The target is a CENP-V/GFA domain-containing protein from Pseudomonadota.

Target sequence: MITGGCLCGKVRYEYEGDITEIALCHCSQCRQAQGSAFATNSPVDARKMRFSGQEYLTEFECNQNKVRAFCQCCGSPLYSLRKDIPNIMRLRLGTVESSLSCENRYHIFTASKAAWEVITDDYPQYETRKDA

Starting binder sequence: GYLEELKELVEEYGASDELKKAVDKLIDLVQELIEKGFEAYAKLDKAINKTEKEITKLIKKEFGEKPNTKEAKDLFKILTDYLGDGYQ

Backbone model:
């Protein structure tokens, strides 16, 4: 059981599945949405996510195909979702509170990496999409 | 959605059979992922990523690497907004 929530605690979730991979995403929207050098996110089954405090979630439509959800009370980003693949939610792992162990880590969209950020690990790097 | 828009544009602008088939393949893969659910994610995600890269390459080959025409502008907007940087 993966559990977590936003900074203020008003939005919480339980995920009845495993985290089997972690994307370190350097894309420009992730950097802006997170206010950070990159986002850490994982694909999860949207059908196995259970939220409380959903009235405090706001979904920002980045474009006609993408939403990014955050807590309207504290700003914590929680997930993103592609509207054309709605059964896959990309969970923002910075909000996880339970223990989490996953060795399958990789960098994506390194072509958009912040110039001031230096990758010092030896995880696989992809200029754009994983495995592309 | 945008995939139906992409399909309409490649038909209207006289894209190659190769590009039209790649767009149809992407539509089928996305539909399959929706139908089969998360347990198909690992396999279908790889195929989707490869097909999106192929479509990007074919649009650049057939309509130029820059949006210099109306047709190129319309297709490059799809690439930028829905198939490019920022969708994770």
């Amino acid at each position: 059981m993966i559990t977590g929530g936003c900074l203020c605690g008003k939005v919480r979730y339980e995920y009845e599945g495993d985290i089997t991979e972690i994307a370190l995403c350097h894309c420009s929207q992730c950097r802006q949405a997170q206010g950070s050098a990159f986002a850490t996110n994982s694909p999860v089954d949207a059908r196995k996510m259970r939220f409380s405090g959903q009235e405090y979630l706001t979904e920002f439509e980045c474009n006609q195909n993408k939403v990014r959800a955050f807590c309207q009370c504290c700003g914590s980003p929680l997930y993103s979702l592609r509207k054309d693949i709605p059964n896959i939610m990309r969970l923002r792992l910075g909000t996880v509170e339970s223990s989490l162990s996953c060795e399958n880590r990789y960098h994506i969209f390194t072509a958009s990496k912040a110039a001031w950020e230096v990758i010092t690990d030896d995880y696989p790097q992809y200029e754009t999409r994983k495995d592309a | 959605g945008y995939l139906e828009e992409l399909k309409e544009l490649v038909e209207e602008y006289g894209a190659s059979d190769e590009l039209k088939k790649a767009v149809d393949k992407l539509i089928d893969l996305v539909q399959e992922l929706i139908e089969k659910g998360f347990e198909a994610y690992a396999k279908l995600d790889k195929a989707i990523n490869k097909t999106e890269k192929e479509i990007t390459k074919l649009i650049k080959k057939e309509f130029g690497e820059k949006p210099n025409t109306k047709e190129a502008k319309d297709l490059f907007k799809i690439l930028t907004d829905y198939l490019g940087d920022g969708y994770q």

All structures here are computer models, and every effect on binding is predicted from them rather than measured.

What happens when Phe38Ile is made in the third helix of the starting binder? The predicted effect is positive, and this design becomes the reference, the one that later designs build on and are compared with. Isoleucine touches the same target residues as phenylalanine: Pro43, Val44, Asp45 and Ile88. Nearby, binder Ile34 gains a backbone hydrogen bond to target Asn87, and binder Tyr41 reaches target Glu21. The smaller side chain may suit this largely nonpolar patch while letting its neighbours settle closer.

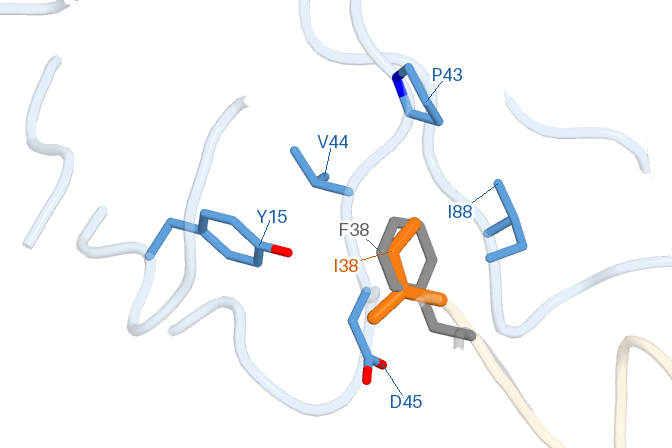
Phe38Ile beside target Pro43, Val44, Asp45 and Ile88, with the old side chain in gray, the new one in orange and target residues in blue. Each close-up shows one of several predicted models, with close polar atoms joined by dashes; the description keeps to bonds found in a majority of the models.

How does the binder fare with Tyr2Leu in its first helix and Leu83Phe in its fourth? The pair outperforms the reference in silico, and both swaps are kept. Tyr2 touches target Asn65 and Asp84 and hydrogen-bonds to Arg82, whereas Leu2 rests against target Gln64 and Asn65. Phe83 retains the backbone hydrogen bond to target Arg129 and also lies against that residue, a common pairing for an aromatic ring and an arginine. Elsewhere, binder Tyr82 gains a hydrogen bond to target Asp84, while binder Glu52 loses its salt bridge to target Arg82. Because the swaps come together, neither can be credited alone.

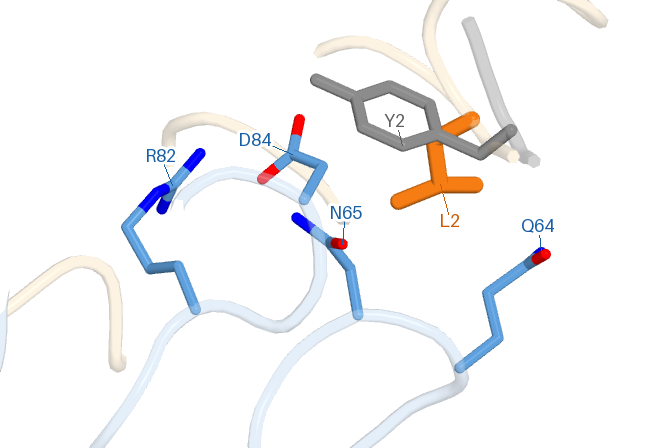
Tyr2Leu with target Gln64, Asn65, Arg82 and Asp84.

What does Gly86Leu do in the loop that forms the binder's tail? The modelled interaction gets much weaker, so glycine stays. Gly86 makes a backbone hydrogen bond to target Lys66, while leucine loses it and only grazes target Arg82, Ile85 and Arg90. Binder Phe83 and Asp85 also give up some contacts. Glycine fits tight spaces and takes backbone shapes that other residues resist, so a bulky replacement probably disturbs how the tail sits.

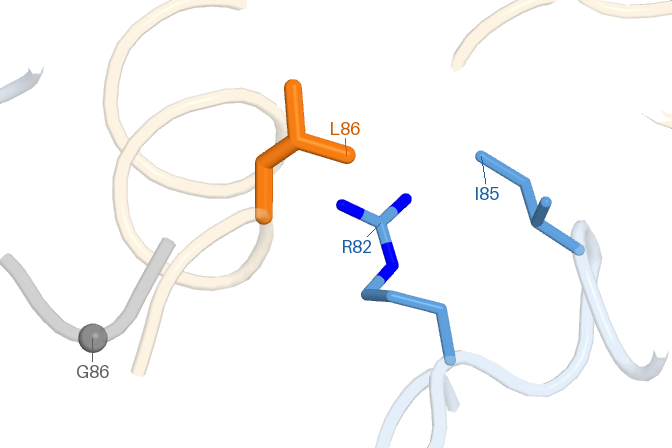
Gly86Leu near target Arg82 and Ile85, with the old binder laid onto the new pose.

Does Asp85Glu, one position earlier in the tail, make a difference? The prediction is about the same, and the reference keeps aspartate. Both acids touch target Cys27 and form hydrogen bonds with Ser28 and Gln29. The longer glutamate side chain reaches target Ser112 but gives up its bond to the Gln29 backbone and its snug fit against Ser28, which looks like an even trade.

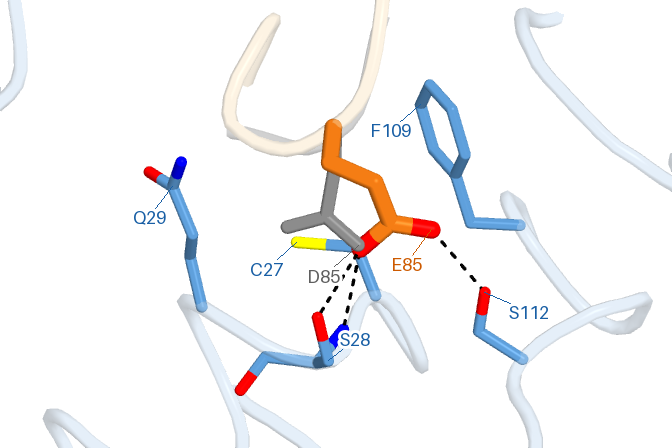
Asp85Glu among target Cys27, Ser28, Gln29, Phe109 and Ser112.

What about Asp45Ser in the binder's third helix? The design is level with the reference in silico and is not carried forward. Neither aspartate nor serine makes a lasting contact with the target, which probably explains why removing this negative charge matters so little.

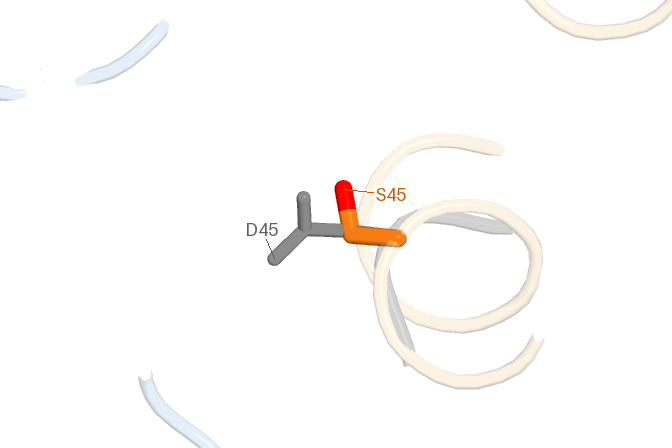
The binder's Asp45Ser swap, with no target residue close enough to be drawn.

What follows from Ile34Asn in the second helix? This design is predicted to bind better and becomes the reference. Isoleucine touches target Ile85 and bonds to Asn87 only through its own backbone. Asparagine keeps that bond, nestles against the target loop of Ile85, Pro86 and Asn87, and adds hydrogen bonds to both the backbone and the side chain of Asn87. An amide can donate and accept hydrogen bonds, which likely suits this loop better than a hydrocarbon does. Binder Glu35 also gains a backbone bond to target Arg47, although binder Leu33 loses its own to Asn87.

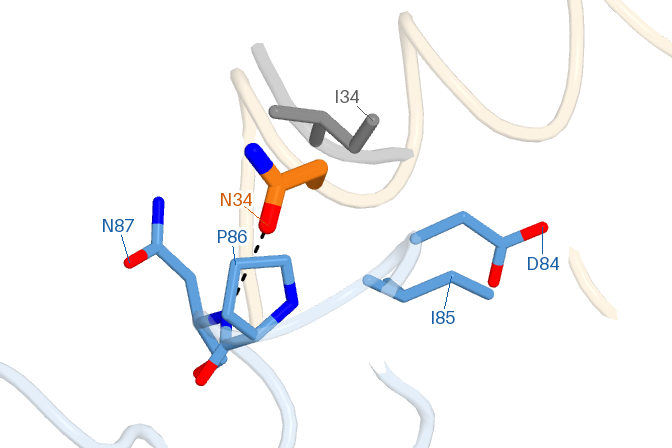
Ile34Asn beside target Asp84, Ile85, Pro86 and Asn87.

How does Asp81Asn in the fourth helix compare? Its predicted effect is neutral, so the reference stands. Either residue hydrogen-bonds to target Asn63 through the binder's backbone, an interaction that should not need a charged side chain. Binder Asp85 loses its backbone bond to target Gln29 at no evident cost.

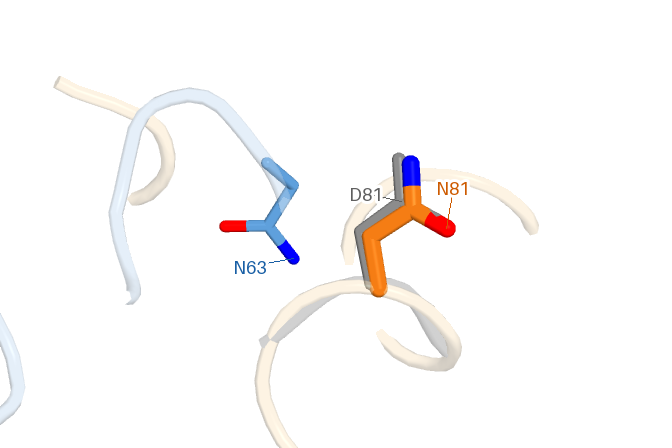
Asp81Asn next to target Asn63.

What happens when Gly14Glu, in a binder loop, is combined with Asn34Ile? The design comes out far behind in the prediction, and neither swap is kept. Position 14 has no persistent target contact either way. Isoleucine at 34 touches target Pro86 and holds the backbone bond to Asn87, but the amide's hydrogen bonds vanish, as does the bond from binder Glu35 to target Arg47. Undoing the earlier swap probably accounts for part of the drop. Replacing a loop glycine might also strain the binder, but Gly14Glu is not tested alone.

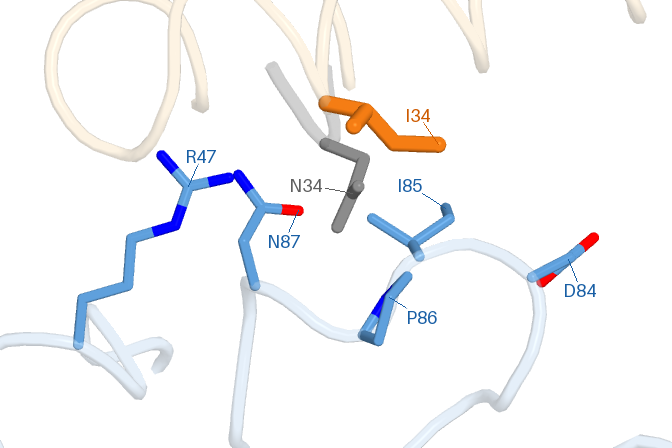
Asn34Ile with target Arg47, Asp84, Ile85, Pro86 and Asn87.

Does a longer amide in the fourth helix, Asp81Gln, change anything? The modelled interaction is essentially as strong as before, and aspartate stays. Glutamine behaves as asparagine does here: the backbone bond to target Asn63 persists, and the one from binder Asp85 to target Gln29 drops out.

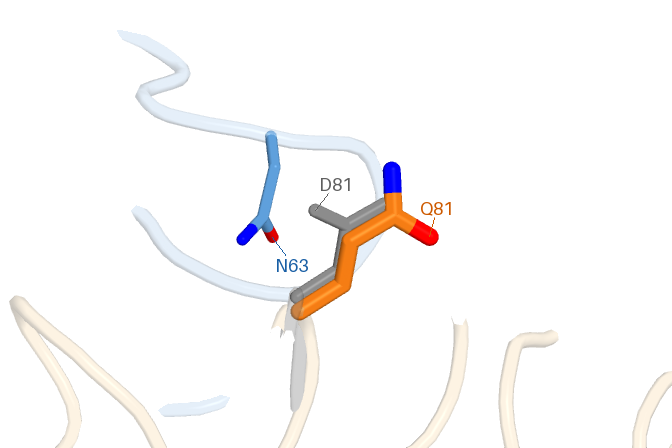
Asp81Gln next to target Asn63.

Where does Asn34Leu leave the binder? It underperforms in silico, so the reference retains asparagine. Leucine still lies against target Ile85 and Pro86 and keeps the backbone bond to Asn87, but its side chain cannot form hydrogen bonds. Binder Glu35 also loses its backbone bond to target Arg47, and binder Tyr82 and Tyr87 lose theirs to target Arg82. With leucine and isoleucine both trailing asparagine, polar contact with Asn87 seems to matter more here than nonpolar bulk.

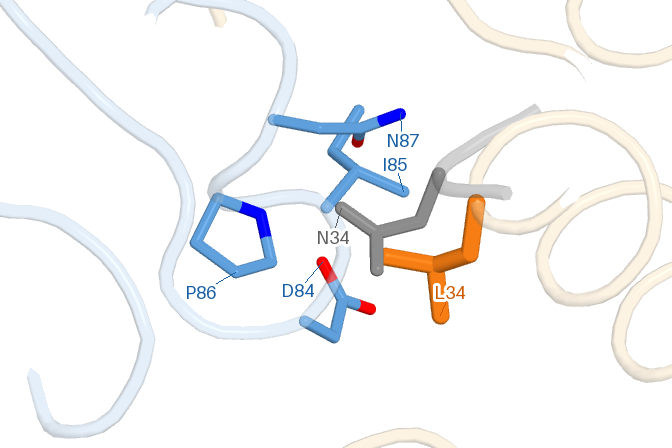
Asn34Leu beside target Asp84, Ile85, Pro86 and Asn87.

What is the effect of putting a charge in the first helix with Leu2Asp? Predicted binding hardly moves, and leucine is retained. Aspartate touches target Gln64 and Asn65, as leucine does, and adds hydrogen bonds to both. Meanwhile binder Glu52 fits less closely against target Arg129, and binder Asp81 and Asp85 lose backbone bonds. These changes may cancel, and hydrogen bonds on an exposed loop often add little because water competes for them.

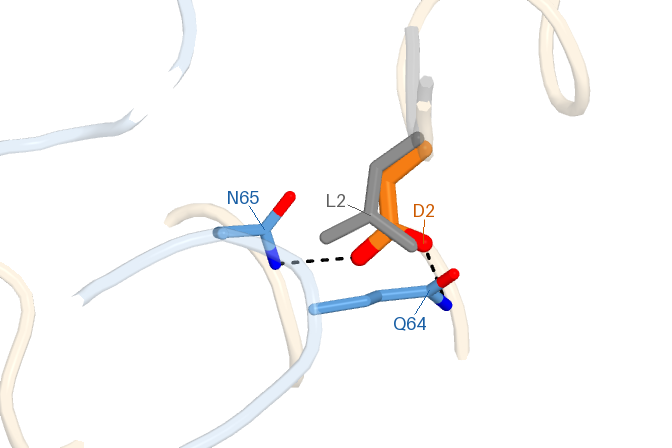
Leu2Asp with target Gln64 and Asn65.

How does a branched side chain, introduced by Asp81Thr, fare in the fourth helix? The design roughly ties with the reference in the prediction and is set aside. Threonine leans against target Asn63 in place of the backbone hydrogen bond. Nearby bonds reshuffle: binder Phe83 regains its backbone bond to target Arg129, for instance, while binder Tyr82 loses its own to target Arg82. Position 81 appears tolerant of varied polar side chains.

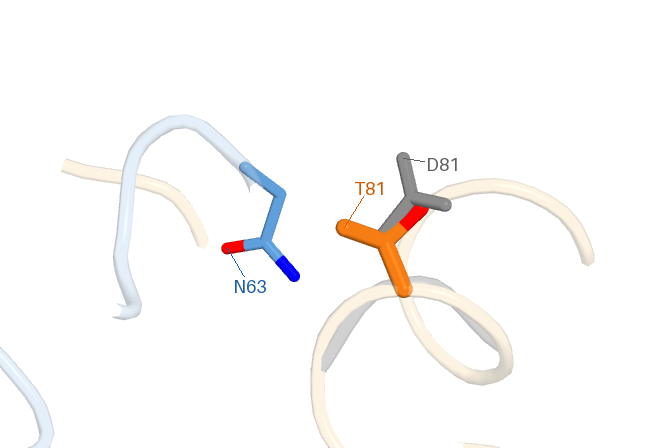
Asp81Thr next to target Asn63.

What comes of removing a third-helix side chain with Lys53Gly? There is no appreciable predicted effect, and the reference is unchanged. Lysine touches Ala132 at the very end of the target chain, and glycine has no regular partner. Chain ends are often mobile, so that contact may be worth little.

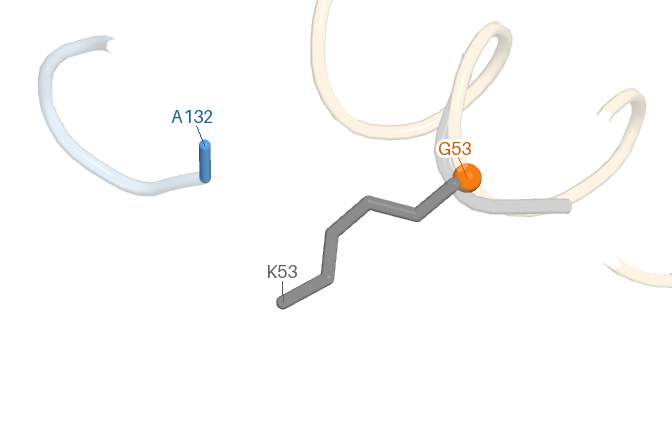
Lys53Gly near target Ala132.

And Gly37Tyr, in the turn between the second and third helices? The predicted effect is strongly negative, and the swap is dropped. Glycine only brushes target Asp45, Arg47 and Ile88. Tyrosine settles against Arg47, but binder Val30 loses touch with target Asp84 and Ile85, and binder Leu33 also parts from Ile85. The large ring, or the loss of glycine's flexibility, may lever the second helix away from that target loop.

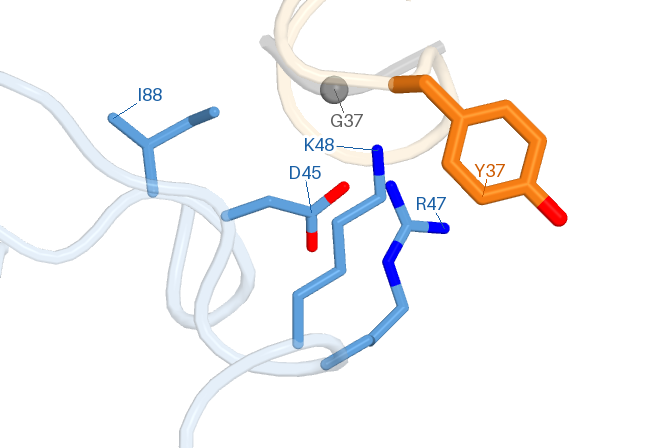
Gly37Tyr among target Asp45, Arg47, Lys48 and Ile88.

What does Tyr82Trp do in the fourth helix? The design is predicted to bind worse, so tyrosine stays. Binder Tyr82 lies against target Asn65, Arg82 and Asp84, with a backbone hydrogen bond to Arg82 and a side-chain bond to Asp84. Tryptophan preserves the Asn65 and Arg82 contacts but loses Asp84 altogether, and binder Tyr87 loses its backbone bond to target Arg82. The likely reason is that tyrosine's hydroxyl is placed to meet the aspartate in a way the larger indole ring cannot copy.

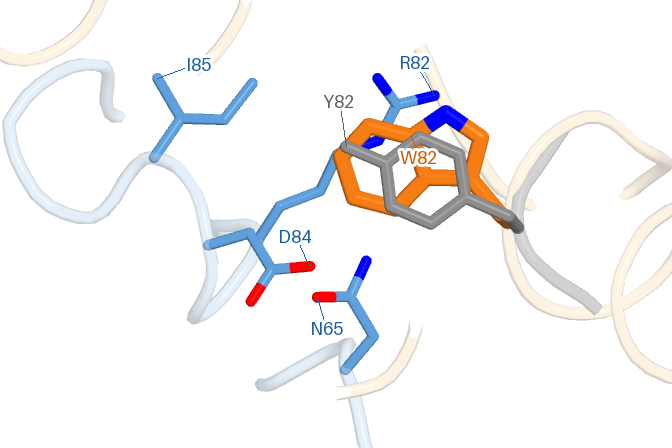
Tyr82Trp with target Asn65, Arg82, Asp84 and Ile85.

Does reversing a charge at the end of the second helix with Lys36Glu matter? The design performs about as well as the reference in silico and is not adopted. Both side chains only skim target Arg47. Glutamate might be expected to attract that arginine, but no salt bridge forms in the model.

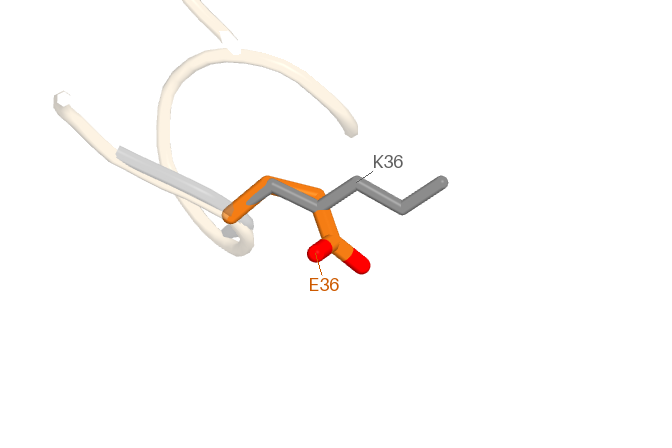
Lys36Glu, with no target residue close enough to be drawn.

The best design overall carries Tyr2Leu, Ile34Asn, Phe38Ile and Leu83Phe. It is predicted to bind far better than the starting binder, and its interface is modelled with confidence.

Final binder sequence: GLLEELKELVEEYGASDELKKAVDKLIDLVQELNEKGIEAYAKLDKAINKTEKEITKLIKKEFGEKPNTKEAKDLFKILTDYFGDGYQ

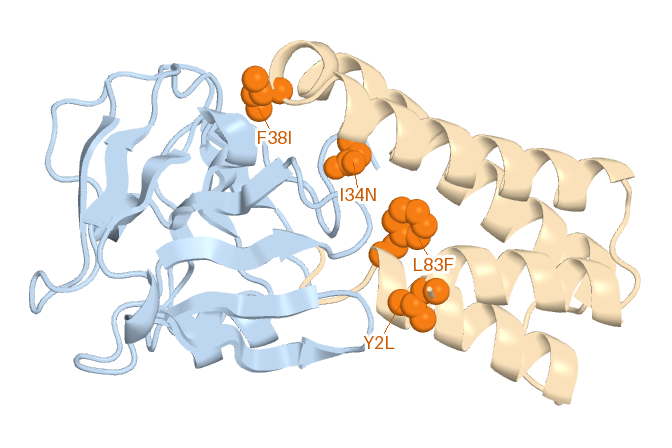
The whole final complex, with the target in pale blue, the binder in pale orange and the side chains that differ from the start as orange spheres.

Around the target loop from Asp84 to Asn87, the predictions favor a hydrogen-bonding asparagine at binder position 34, with nonpolar Val30 and Leu33 resting on target Ile85. At binder position 38, facing target Pro43 to Asp45, they prefer compact isoleucine to phenylalanine. In the fourth helix they favor tyrosine at 82, whose hydroxyl can reach target Asp84. Phe83 against target Arg129 and Leu2 against target Gln64 and Asn65 are favored as a pair, although position 2 also accepts aspartate. In the tail, either acid serves at 85, facing target Cys27 to Gln29. Binder Tyr41, Asn49, Glu52, Tyr87 and Gln88 also engage the target, notably its arginines, but no swap tests what they require.

The predictions argue against bulky replacements for binder Gly37 and Gly86, leucine or isoleucine at 34, and tryptophan at 82. The swaps tried at binder positions 36, 45, 53 and 81 leave predicted binding about the same, so these sites appear to offer room for variation.